The surface that this binder covered on bacterial ribosome-binding factor A had two parts: a patch of β-strands bearing positively charged side chains, and a neighbouring helix with a largely hydrophobic face.

Target sequence: MAEGRRVKRYADLIKRVVSEVIEFKLNDPNKGMVTLTRVKVSPDLRIATIYYTVLGDEKQRAKTKEVLNRSRSFIRSEIKPFITSRWLPELRFFYDETMDYAERIDSLLKSIKNDADSEEE

Starting binder sequence: SRLRELMDKAESLRAQFLEAMDEWYGLDDGEGDYEDLTAKDARLFRRLKDLYDQDMDTLAEVIEEMRQ

Modelled complex:
């Protein structure tokens, strides 16, 4: 219980500091507008799994994936001053597909309602 | 009517999907394995995917019904 709250606070810290590094310190023009949606941290604090979205199409998504993957070492170095664990965590970035699912459902529902409102029936 | 029944089904699936989304973002990180796509995360992701697929299939039936 208390260990779970510590891990959760650490995940929240990782989410905040990684977001700031990506936004303000990563100077790659291909990074896109990245939003971190969820961070999970292993109980030993050695692995941070970071879920993200990015504004744009599949081409931008592919560019952002490449940027984040090649920038792991830079990002780890920039967050180091904020890390209190024995080990600087390994960063693993994954696109958050669940946000795409929600948007696709909402978009289709909106299209159906607009078509129903436009029918002469 | 058929169209009404399909829309009611789609609304139910969307509600279930939103509940699963709340669970996905509300997971207690102090429980279970924290490797990529842990068993708990994998089950929730599969449920989200299944609900998404069902909702999209139902909405496709709505579109087909509207065209008849």
């Amino acid at each position: 219980m208390a260990e779970g709250r510590r891990v959760k606070r650490y995940a929240d810290l990782i989410k905040r500091v990684v977001s700031e590094v990506i936004e303000f310190k990563l100077n790659d023009p291909n990074k896109g507008m990245v939003t971190l949606t969820r961070v999970k941290v292993s109980p030993d604090l050695r692995i941070a799994t970071i879920y993200y979205t990015v504004l744009g199409d599949e081409k931008q998504r592919a560019k952002t994936k490449e940027v984040l993957n090649r920038s792991r070492s830079f990002i780890r170095s920039e967050i180091k001053p904020f890390i209190t664990s024995r080990w600087l965590p390994e960063l693993r970035f994954f696109y958050d597909e669940t946000m795409d699912y929600a948007e696709r459902i909402d978009s289709l529902l909106k299209s159906i309602k607009n078509d129903a409102d436009s029918e002469e029936e | 009517s058929r169209l009404r029944e399909l829309m009611d089904k789609a609304e139910s699936l969307r509600a279930q999907f939103l509940e699963a989304m709340d669970e996905w973002y509300g997971l207690d990180d102090g429980e279970g394995d924290y490797e990529d796509l842990t068993a708990k995360d994998a089950r929730l992701f599969r449920r989200l995917k299944d609900l998404y697929d069902q909702d999209m299939d139902t909405l496709a039936e709505v579109i087909e019904e509207m065209r008849q």

The 68-residue minibinder laid two helices across this surface. Its W24, Y25, D29 and D41 met the strand patch around target R38 and K40, while its F17, Y52, M56, L59 and I63 followed the target helix from Y101 to I112. All structures and effects on binding described here came from calculation rather than experiment. Each candidate was made from, and compared with, the best design so far, called the baseline.

## Candidate 1: T38->D

Binder T38, in helix 2, had no steady contact with the target. Aspartate here was predicted to be beneficial and entered the baseline. It formed a salt bridge with target K40, suggesting that the basic patch could use another acidic partner.

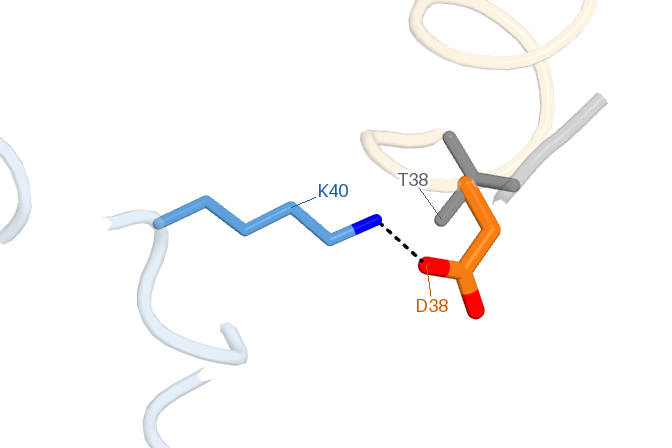
T38->D beside target K40, with the old side chain gray, the new one orange and target residues blue. Only one of the repeated predictions is pictured each time, with dashes for its possible hydrogen bonds; the text counts only contacts that most of the models share.

## Candidate 2: M7->Y

In binder helix 1, M7 grazed target L109, I112 and K113. The mutation was predicted to be deleterious and was dropped. Tyrosine packed more fully against the same residues, but binder M66 lost touch with target A116, so the larger ring may have disturbed the neighbouring fit.

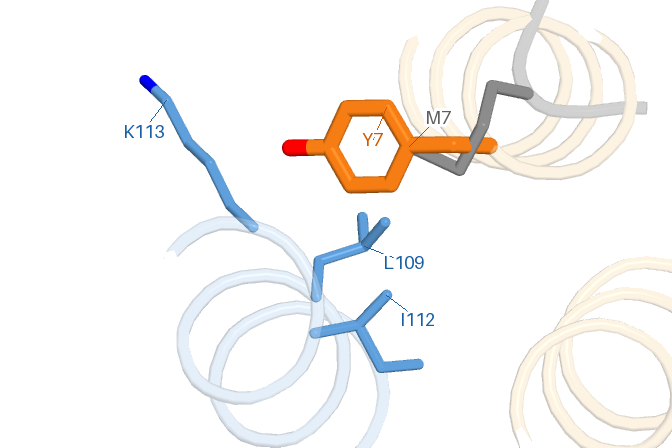
M7->Y with target L109, I112 and K113.

## Candidate 3: I63->V

Binder I63, in helix 2, rested on target I112. Shortening it to valine was predicted to be neutral, and the baseline kept isoleucine. Valine still reached I112, so the extra carbon apparently mattered little.

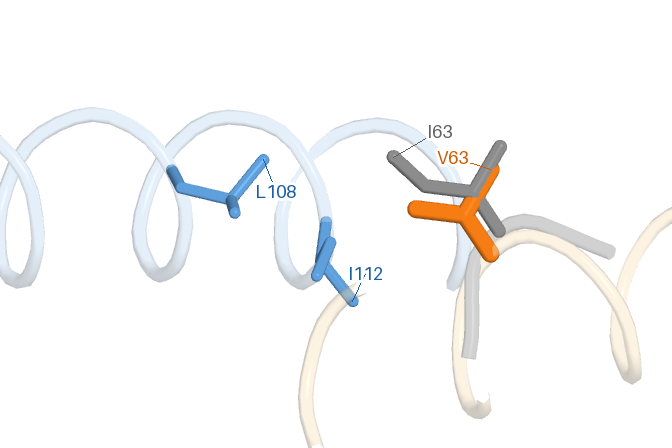
I63->V with target L108 and I112.

## Candidate 4: Y25->D and D55->W

Y25 in binder helix 1 lay against target T37, R38 and M99 and hydrogen-bonded to D96 and T98. Binder D55, in helix 2, touched target I105. The pair was predicted to be strongly deleterious and was discarded. No reliable bound structure emerged; loss of the tyrosine's contacts or crowding by tryptophan could have been responsible.

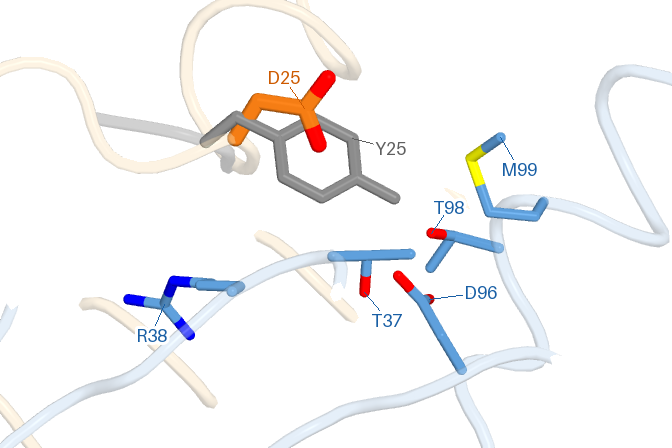
Y25->D laid onto the baseline pose, with target T37, R38, D96, T98 and M99.

## Candidate 5: F17->W and M21->K

Along binder helix 1, F17 contacted target Y101, A102 and I105, and M21 contacted target T98. Together the mutations were predicted to be strongly deleterious, and neither was kept. The binder's placement became uncertain, perhaps because this mostly nonpolar area could not accept a larger ring, a charge, or both.

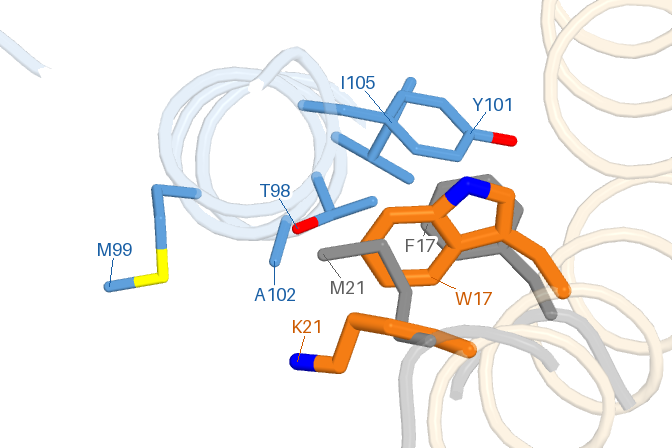
F17->W and M21->K with target T98, M99, Y101, A102 and I105.

## Candidate 6: Y52->D

The ring of Y52, in binder helix 2, sat among target Y101, R104 and I105. Aspartate was predicted to be strongly deleterious, leaving the baseline unchanged. The complex could not be modelled with confidence, but a short carboxylate would plausibly be a poor substitute for aromatic packing.

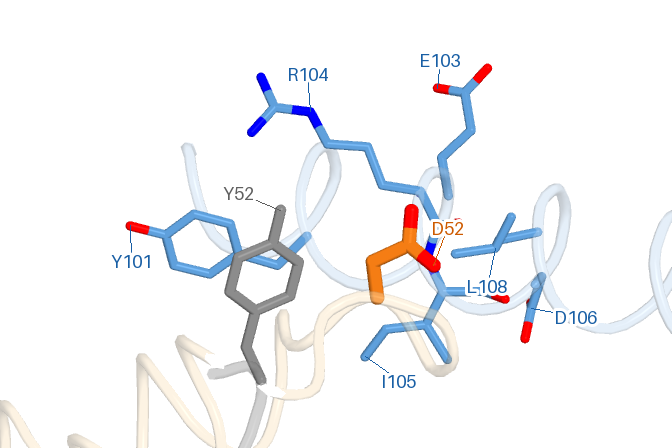
Y52->D laid onto the baseline pose, with target residues including Y101, R104 and I105.

## Candidate 7: E11->L and D41->Q

E11 in binder helix 1 touched target L109 and paired with K113, while D41 in binder helix 2 formed salt bridges with target R38 and K40. Removing both charges was predicted to be strongly deleterious, and both acids stayed. No dependable pose resulted. Lost charge pairing was a likely cause, though the share of each mutation was unknown.

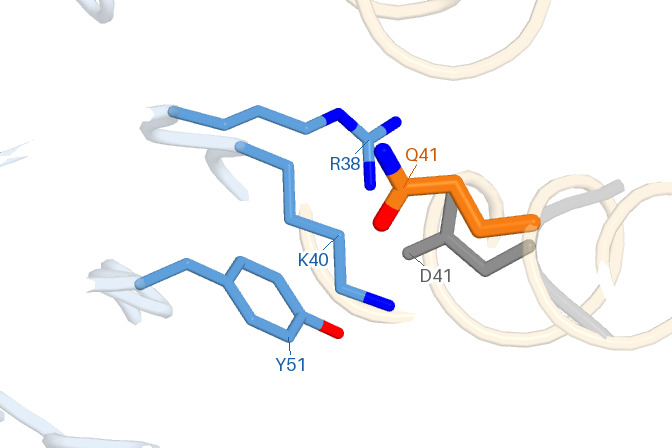
D41->Q laid onto the baseline pose, with target R38, K40 and Y51.

## Candidate 8: L37->F and V62->L

At opposite ends of binder helix 2, L37 brushed target K40 and V41, and V62 leaned on target I112. Enlarging both was predicted to be strongly deleterious, and the candidate was set aside. Crowding at either end was possible, but the modelled complex was too uncertain to show it.

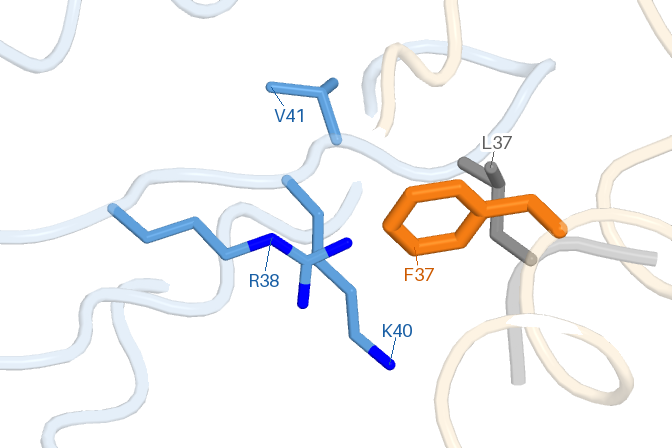
L37->F laid onto the baseline pose, with target R38, K40 and V41.

## Candidate 9: W24->Y

Binder W24, in helix 1, covered target R38, Y51 and T98 and made a backbone hydrogen bond to R38. The exchange was predicted to be neutral and was not carried forward. Tyrosine lost target Y51 but still packed against R38 and T98 and hydrogen-bonded to R38, suggesting that either ring could serve.

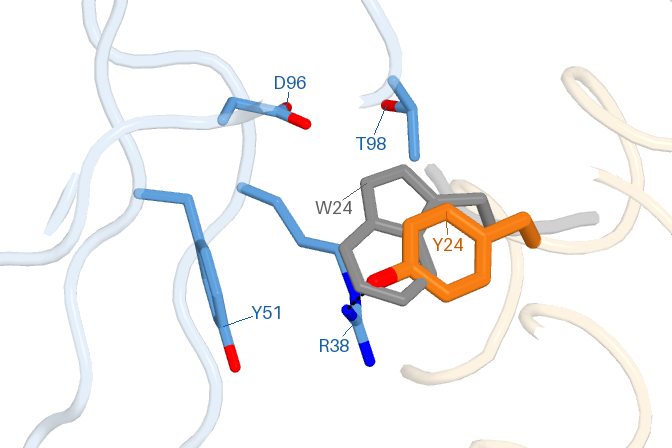
W24->Y with target R38, Y51, D96 and T98.

## Candidate 10: F17->W and Y25->L

In binder helix 1, F17 faced target Y101, A102 and I105, while Y25 spanned the gap from target T37 and R38 to D96, T98 and M99. This combination was predicted to be strongly deleterious and was dropped, having given no trustworthy pose. Leucine could not have kept the tyrosine's hydrogen bonds, but neither position was ever mutated alone, so the cause remained unresolved.

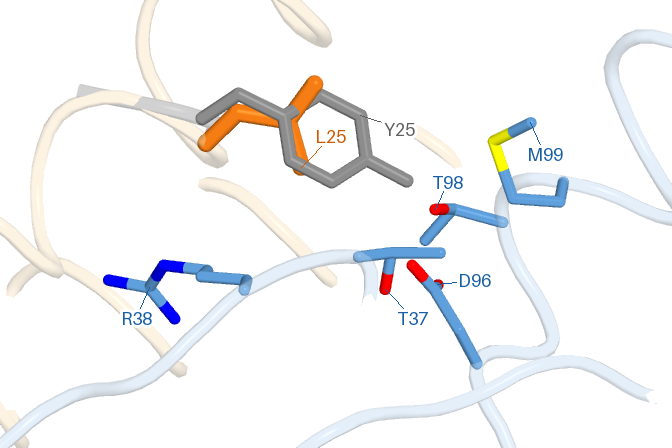
Y25->L laid onto the baseline pose, with target T37, R38, D96, T98 and M99.

## Candidate 11: M66->V

Near the end of binder helix 2, M66 reached target D115 and A116. Valine was predicted to be strongly deleterious, so methionine remained. The binding geometry was left in doubt. Valine is shorter and less suited to helices, although these peripheral contacts did not readily explain so large an effect.

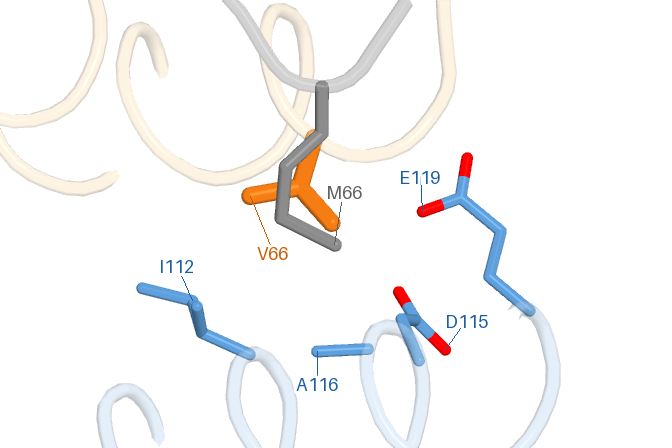
M66->V with target I112, D115, A116 and E119.

## Candidate 12: L18->H

L18 in binder helix 1 made no lasting contact with the target. Histidine was predicted to be beneficial and joined T38->D in the baseline. It lightly touched target A102 and D106, and its polar ring may have been a better neighbour for that aspartate than leucine was.

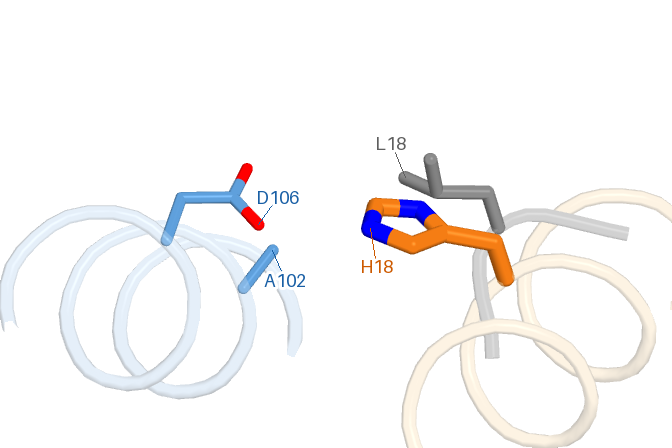
L18->H with target A102 and D106.

## Candidate 13: Y52->F

This mutation removed only the hydroxyl of binder Y52, whose ring met target Y101, R104 and I105. It was predicted to be strongly deleterious and was not adopted. No convincing pose was obtained, and the old packing contacts did not explain why this baseline was so sensitive.

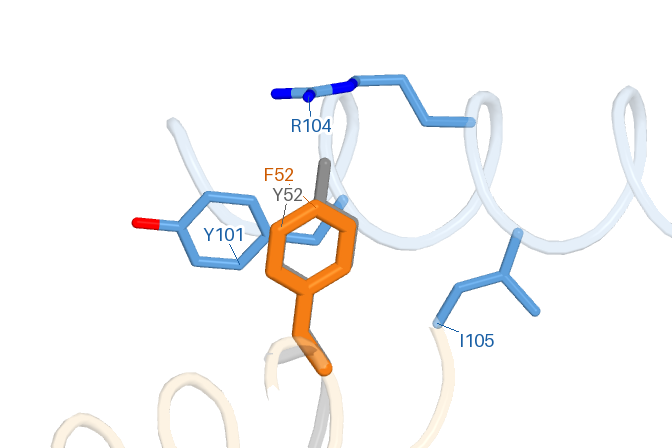
Y52->F with target Y101, R104 and I105.

## Candidate 14: G30->E and D55->A

G30, in the binder's loop, skimmed target G4, and binder D55 lay against target I105. The pair was predicted to be strongly beneficial, and both mutations entered the baseline. E30 found no steady partner, whereas A55 kept the contact with I105. Elsewhere, binder M21 gained target M99 and A102, and binder D28 gained target R38, while binder D41 and F45 lost some packing. Removing a charge beside an isoleucine was a plausible explanation, but neither mutation was tested separately.

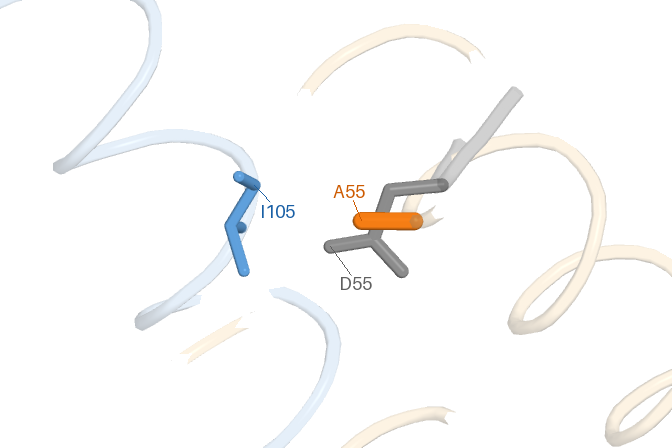
D55->A with target I105.

## Candidate 15: Y52->F

In the current baseline, binder Y52 packed against target Y101, R104 and I105 and also hydrogen-bonded to R104. This time phenylalanine was predicted to be neutral, and tyrosine was retained. The ring kept its packing without the hydrogen bond. The contrast with candidate 13 suggested that G30->E and D55->A had together made the interface more tolerant.

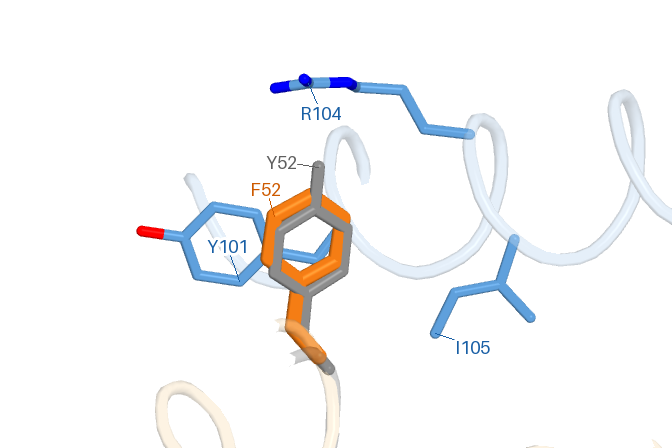
Y52->F beside target Y101, R104 and I105.

## Candidate 16: E11->D

Binder E11 lay along target L109 and formed a salt bridge with K113. The shorter acid was predicted to be neutral, and the baseline stood. Aspartate gave up L109 but held the salt bridge, implying that the extra length was dispensable.

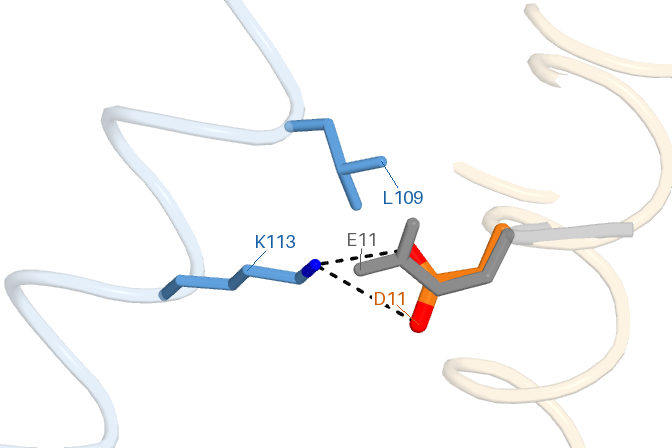
E11->D with target L109 and K113.

## Candidate 17: A10->L and Y25->T

In binder helix 1, A10 just reached target L109, while Y25 nestled against target T37, R38, D96 and M99 and hydrogen-bonded to D96 and T98. The double mutation was predicted to be strongly deleterious and was discarded. L10 settled onto target L109, but binder M7 and L59 lost their packing there, and T25 only grazed target R38. Both the missing tyrosine contacts and competition for L109 could have contributed.

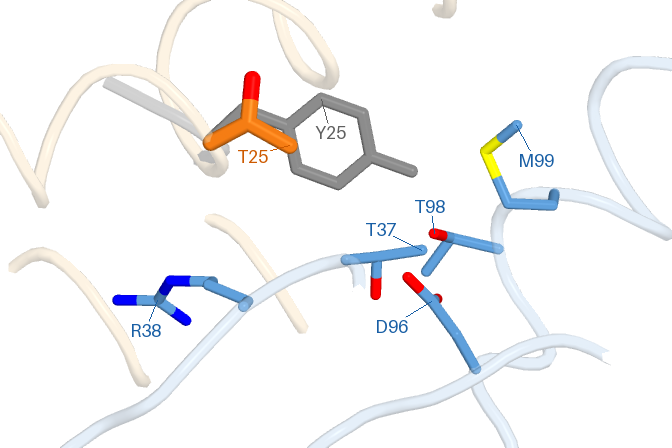
Y25->T with target T37, R38, D96, T98 and M99.

## The final design and the target's preferences

Candidate 14, carrying L18->H, G30->E, T38->D and D55->A, was the best design overall and was predicted to be far better than the start. In its confidently modelled complex, binder H18 hydrogen-bonded to target D106.

Final binder sequence: SRLRELMDKAESLRAQFHEAMDEWYGLDDEEGDYEDLDAKDARLFRRLKDLYDQAMDTLAEVIEEMRQ

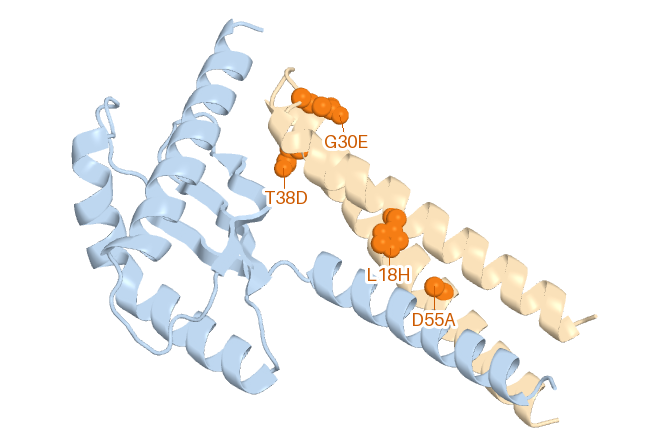
The final complex, with the target pale blue, the binder pale orange and the side chains that differ from the start as orange spheres.

At the strand patch, the predictions favored acids at binder positions 38 and 41, facing target K40 and R38, and tryptophan or tyrosine at 24. They also favored keeping binder Y25, which linked the target's strands to its helix, although it was only ever replaced alongside another mutation.

Along the target helix, they favored nonpolar packing from binder F17, M21 and an aromatic ring at 52, where tyrosine was the safer choice. Methionine was preferred at binder positions 7 and 66, and either isoleucine or valine served at 63. The charged edge of that helix suited polar partners: histidine at 18 for target D106 and either acid at 11 for target K113. Alanine at 55, against target I105, was favored in combination with glutamate at 30.

The predictions argued against tyrosine at 7, aspartate at 52 and valine at 66. With less certainty, because the mutations came in pairs, they also disfavored added bulk at 10, 17, 37, 55 and 62, charges at 21 and 25, and removal of the acids at 11 and 41.